A phenylalanine in a surface loop marked the binding site on the target, a DNA-binding transcriptional MerR regulator from Bacillales. A 65-residue minibinder faced this site with its helices 1 and 3. All structures and binding effects described here were predicted by computation, and none was measured.

Target sequence: MMTTESTFTIKQTADQTGVSKDTIRYYEKIALLPRADRQDNGHRIYRQKDIDTIQLITCMKKTGMSLEEMRPFLAVPTDTDPAEFPELVESLKSHRENVISQISSLQKVVDFIDMKLEKGKYRLD

Starting binder, the first lead: SPDAEFKRRGLRRIIRILFNAPSAAEFRRELQALLREVLREHPGGDTPGVRAIVEILRRNIRILS

Modelled complex:
Amino acid sequence: MMTTESTFTIKQTADQTGVSKDTIRYYEKIALLPRADRQDNGHRIYRQKDIDTIQLITCMKKTGMSLEEMRPFLAVPTDTDPAEFPELVESLKSHRENVISQISSLQKVVDFIDMKLEKGKYRLD
Amino acid sequence: SPDAEFKRRGLRRIIRILFNAPSAAEFRRELQALLREVLREHPGGDTPGVRAIVEILRRNIRILS
């Protein structure tokens, strides 16, 4: 074989990425992954690039990115340095500002709870 | 290297298409046009940079199918 690339079943892909088979199918449905190729028996085939993509999606979800915010980063290889592309840098900066805004909003909730606890009306025993 | 620069320029074009295309359908059509251009200009297609850009384009086109 002149070009060989390991293939993985959906189960193997789930095991290697830590995401469920249903999540992998969902990523295909919403076009974050290509539709999987199929074996003769109809079973899905995944490649290392698919595993890398799923791992990147998982990482970006942990930062609170929406699936739409992720799409530009998924369009390029997973080892791409986003600092080389101004559009990707600006997307990261925009997301950072959204996260800062969310932190501010959550701090207001914490302040409200602290006020209630200081007034002694709601004890957490 | 010239090959690494080709890959970098190709990635920049893909990123610009993504950010400027008004819809997924237009993004797909522009990627298809870019793929035809690359294949026409590099008929052997054998350098690592050319192969990488072709693979990236095909993957993104497939995602949008």

## Step 1: R16V + R59T + I63L

The predicted effect of R16V + R59T + I63L on binding was unfavorable. In helix 3, R59 had formed a salt bridge with target D50 and a hydrogen bond to T53, while I63 lay against target A31 and P34. R16, in helix 1, had only grazed target E87. Threonine lacks the reach and charge of R59, but the variant could not be docked reliably and no replacement could be singled out.

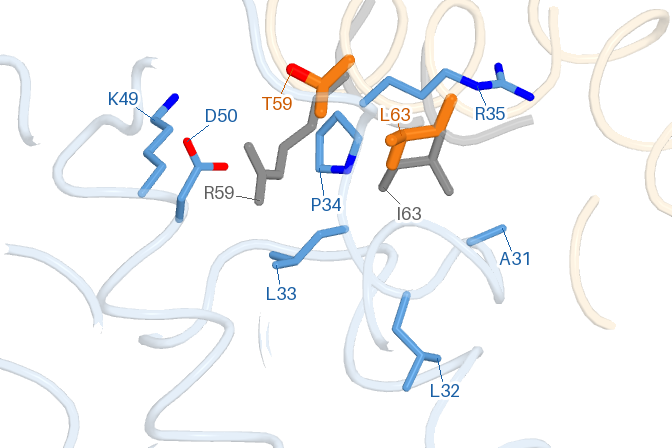
I63L and R59T overlaid on the earlier pose near target A31, P34, K49 and D50, with old side chains gray, new ones orange and target residues blue. These views use one predicted model apiece and draw its polar contacts as dashes; the text counts only contacts that most of the models share.

## Step 2: I15Q

Computationally, the binder carrying I15Q bound less well than the current lead. I15, in helix 1, had nestled among target V76, F85, E87 and L88. The variant's placement was uncertain, but a polar amide probably suited this largely hydrophobic patch poorly.

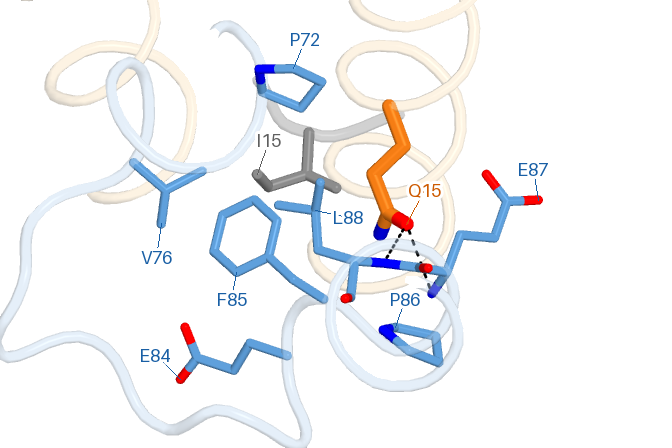
I15Q near target V76, F85, E87 and L88.

## Step 3: L18K

As a result of L18K, predicted affinity decreased. L18, in helix 1, had rested on target P72. No dependable complex emerged, though lysine may have brought an unwelcome positive charge close to target R71.

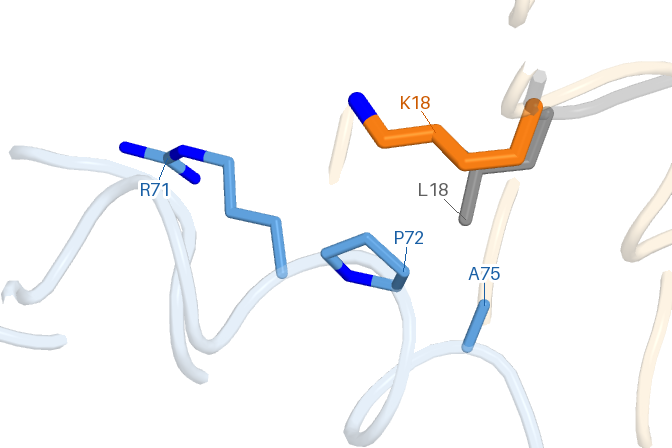
L18K near target R71, P72 and A75.

## Step 4: N60M

With N60M in place, modelled binding fell. N60, in helix 3, had touched target A75 and hydrogen-bonded to its backbone. A methionine side chain cannot donate that bond, a plausible cause, although the new geometry was unresolved.

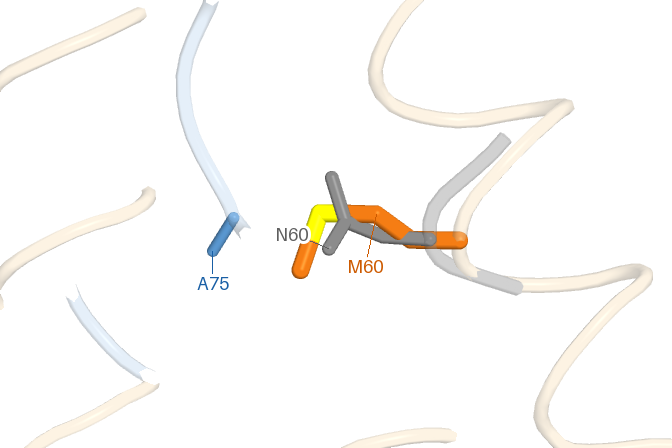
N60M overlaid on the earlier pose beside target A75.

## Step 5: R12I + I56K + R62V

R12I + I56K + R62V had an adverse predicted effect on binding. Binder R12, I56 and R62 had lain against target F85, P77 and P34, respectively. The replacements removed two long cationic side chains and put a charge beside a proline ring, but their individual effects were inseparable and the pose was doubtful.

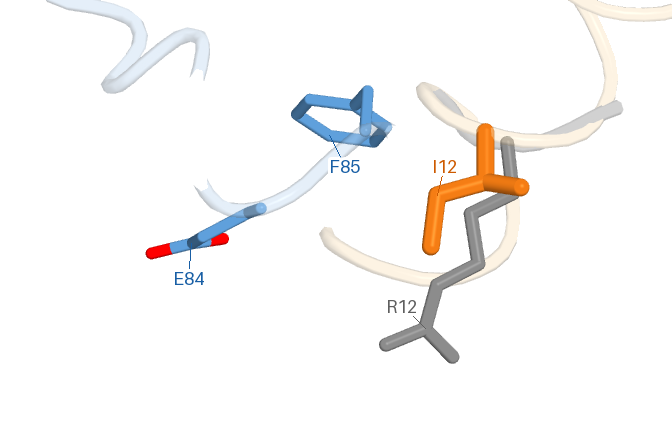
R12I overlaid on the earlier pose near target E84 and F85.

## Step 6: R12K

In the model, the binder carrying R12K bound comparably to the current lead. Lysine leaned on target F85 as arginine had, suggesting that either long, positively charged side chain could serve at this helix 1 position. The lead kept R12.

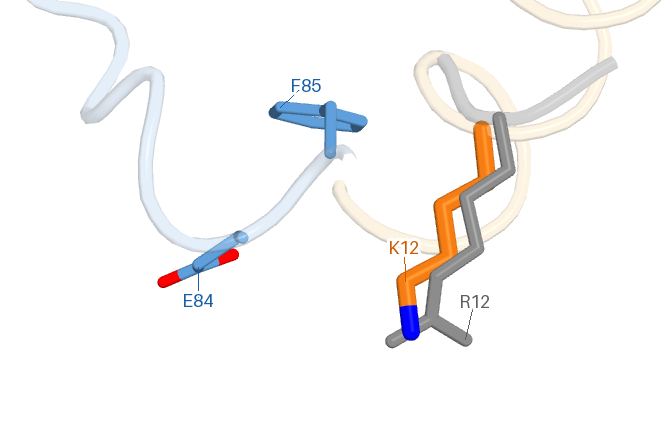
R12K near target E84 and F85.

## Step 7: I56V

Following I56V, computed affinity increased, and the variant became the current lead. Valine preserved the helix 3 contact with target P77, while binder L11 shifted from target V76 to P77. The smaller side chain may have let the helices settle differently around this loop.

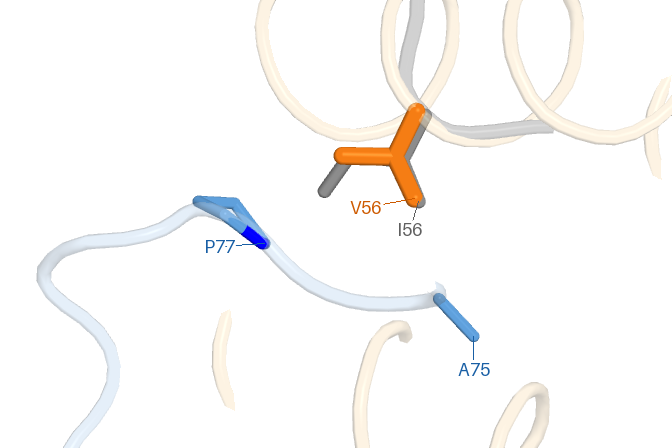
I56V near target A75 and P77.

## Step 8: L18Y

With L18Y in place, predicted binding rose sharply, and the replacement was carried forward. Tyrosine touched target R71 as well as P72, plausibly because a broad aromatic ring packs well against both arginine and proline. Elsewhere on the binder, R8 reached target F85, L11 regained V76, and F19 lost L88.

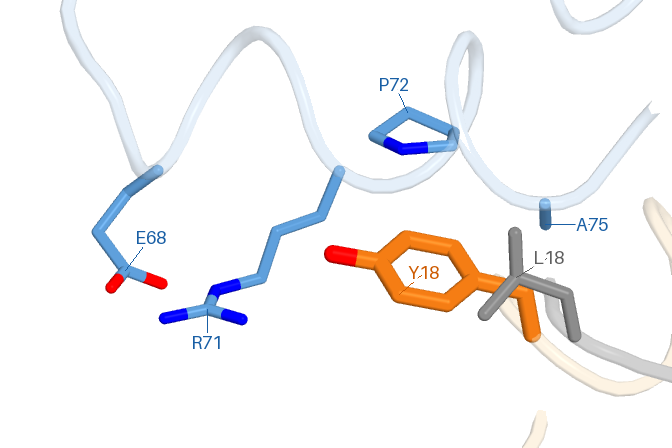
L18Y near target E68, R71, P72 and A75.

## Step 9: Y18F + F19W + I63F

The computed effect of Y18F + F19W + I63F was strongly unfavorable. Binder Y18 had covered target R71 and P72, F19 had met P72 and E87, and I63 had met A31, L33 and P34. Loss of the hydroxyl or crowding by the larger side chains could have been responsible, but no trustworthy pose was obtained.

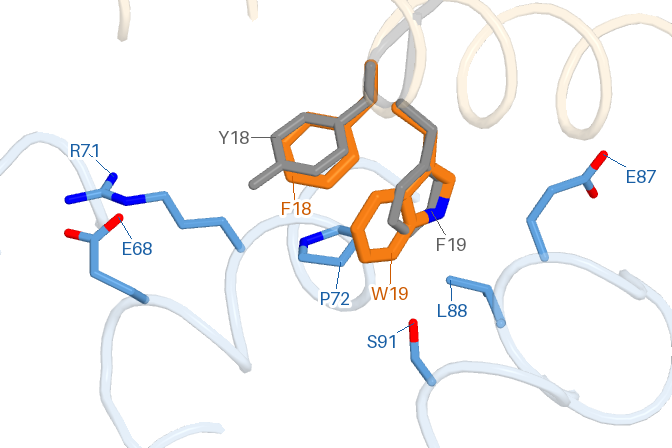
F19W and Y18F overlaid on the earlier pose near target R71, P72, E87 and L88.

## Step 10: I15M

Computationally, the binder carrying I15M bound far less well than the current lead. Methionine kept isoleucine's partners and added target P72, but binder R8, L11 and R12 lost contact with target F85, V76 and P86, respectively. Together with I15Q, this suggested that the patch preferred a compact, branched hydrophobe to a longer, flexible chain.

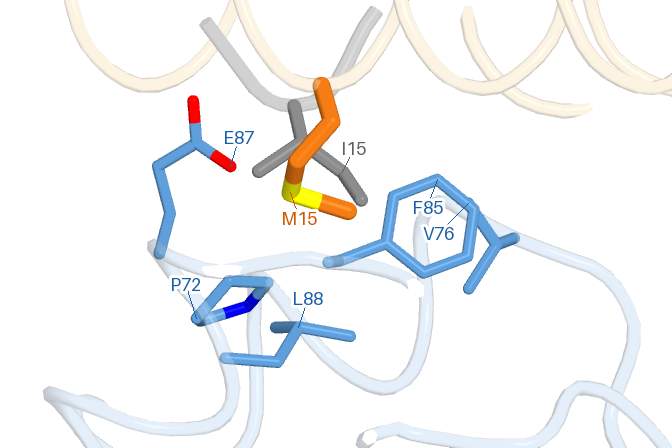
I15M among target P72, V76, F85, E87 and L88.

## Step 11: K7Y + F19L + F27M

As a result of K7Y + F19L + F27M, predicted affinity increased, and all three entered the current lead. In helix 1, Y7 brushed target P77 where lysine had made no steady contact, and L19 retained phenylalanine's contacts with P72 and E87. Position 27, in helix 2, had no steady target partner before or after.

Binder Y18 gained target A75 and I63 gained L32, while L11 left P77 and E55 stopped packing against K49 but kept its salt bridge. The benefit could not be assigned to any one replacement.

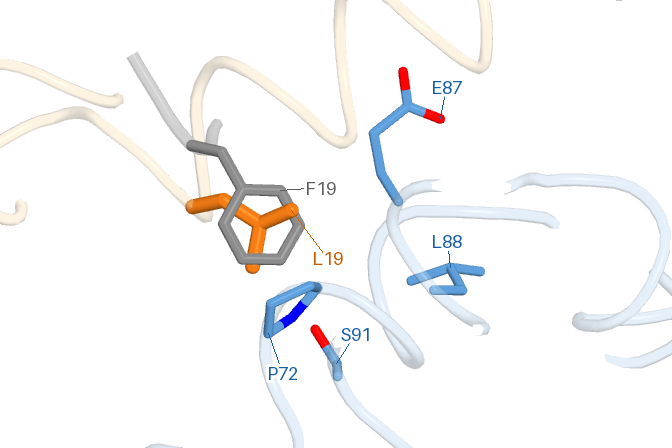
F19L near target P72, E87, L88 and S91.

## Step 12: Y18L

With Y18L in place, modelled binding fell steeply. Leucine still touched target R71, P72 and A75, so the contacts alone did not explain the loss. The reversal agreed with step 8, however, and suggested that tyrosine covered this surface more effectively.

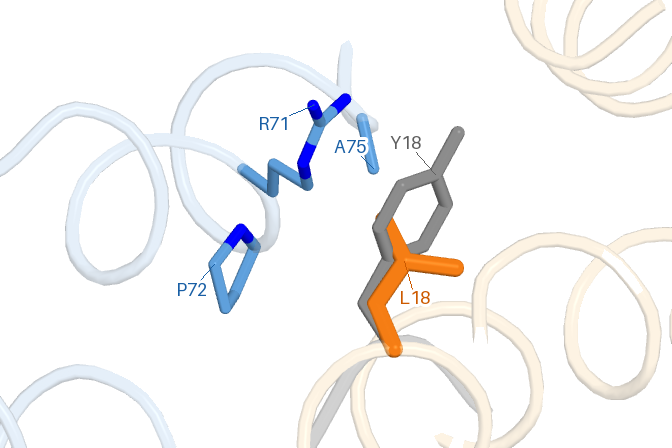
Y18L near target R71, P72 and A75.

## Step 13: L11F

The predicted effect of L11F was markedly unfavorable. In helix 1, phenylalanine kept leucine's contacts with target V76 and F85 and added P77, while binder R59 stopped packing against target K49. The larger ring may have nudged the binder out of its best fit.

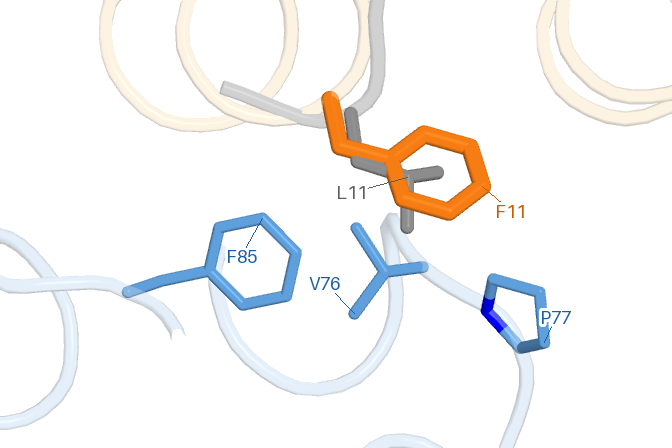
L11F near target V76, P77 and F85.

## Step 14: R8L

In the calculations, the binder carrying R8L bound much more weakly than the current lead. R8, in helix 1, had only skimmed target E84 and F85, too little to explain so large a loss, and the variant had no reliable placement. Attraction to the acidic E84 may have mattered.

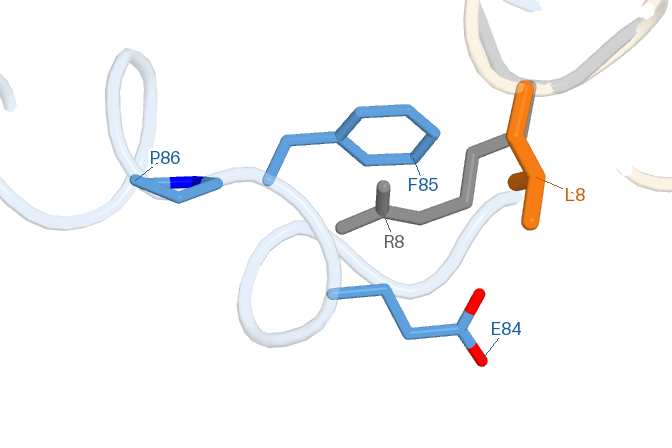
R8L overlaid on the earlier pose near target E84, F85 and P86.

## Step 15: R59D

After R59D, computed affinity decreased greatly. Aspartate formed a salt bridge with target K49 but gave up arginine's bridge to D50, hydrogen bond to T53 and packing against P34 and K49. Binder E55 lost its own bridge to K49, and R12 and I63 lost target P86 and L32, respectively. A short acid apparently could not replace the reach and charge of arginine.

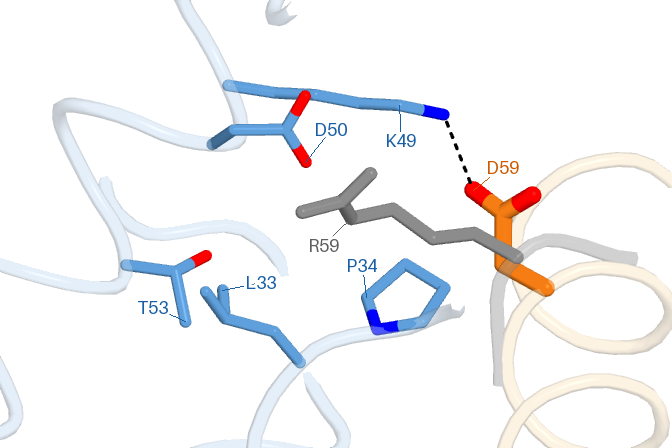
R59D near target P34, K49, D50 and T53.

## Step 16: I15A + Y18F + E55R

With I15A + Y18F + E55R in place, predicted binding fell substantially. In the hydrophobic patch, A15 retained only target L88, whereas F18 kept all of tyrosine's partners. In helix 3, R55 barely reached target K49, putting a like charge where a salt bridge had been. Binder L11 gained target P77, but R12 lost its bridge to E87 and I63 lost L32. An underfilled patch and charge repulsion were both plausible causes, though neither was isolated.

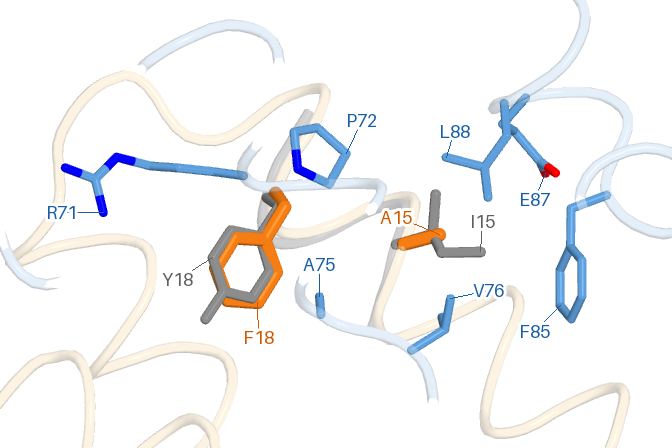
Y18F and I15A near target R71, P72, V76, F85 and L88.

## Step 17: N60V

N60V had a strongly adverse predicted effect on binding. The complex could not be modelled with confidence, but valine, like methionine earlier, could not supply the side-chain hydrogen bond from binder N60 to the backbone of target A75.

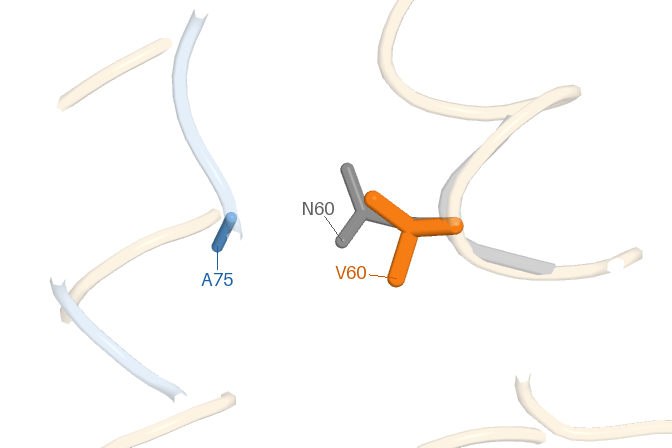
N60V overlaid on the earlier pose beside target A75.

## Final design and target preferences

The best design was the lead from step 11, carrying K7Y + L18Y + F19L + F27M + I56V. It was predicted to bind far better than the starting binder, with a confidently modelled interface.

Final sequence: SPDAEFYRRGLRRIIRIYLNAPSAAEMRRELQALLREVLREHPGGDTPGVRAIVEVLRRNIRILS

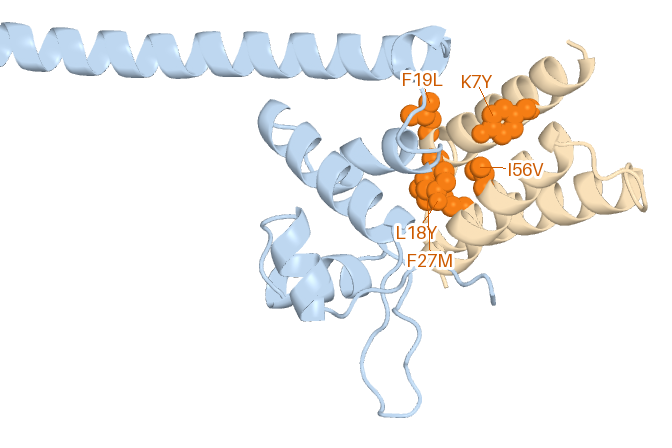
The final complex, with the target pale blue, the binder pale orange and side chains that differ from the start as orange spheres.

On binder helix 1, the predictions favored leucine at 11 and isoleucine at 15 against the hydrophobic patch around target V76 and F85, and tyrosine at 18 over R71, P72 and A75. Arginine was preferred to leucine at 8, and lysine matched arginine at 12 in an early lead. In the final model, R12 and R16 both formed salt bridges with target E87.

On helix 3, they favored a small hydrophobe at 56 against target P77, arginine at 59 for D50 and T53, and asparagine at 60 for the A75 backbone. Binder E55 paired with target K49 and I63 packed on the A31–P34 loop, although neither was tested alone.

The predictions argued against an aromatic ring at 11, longer or polar side chains at 15, lysine or leucine at 18, an acid at 59 and hydrophobic replacements at 60, even where a replacement touched more of the target.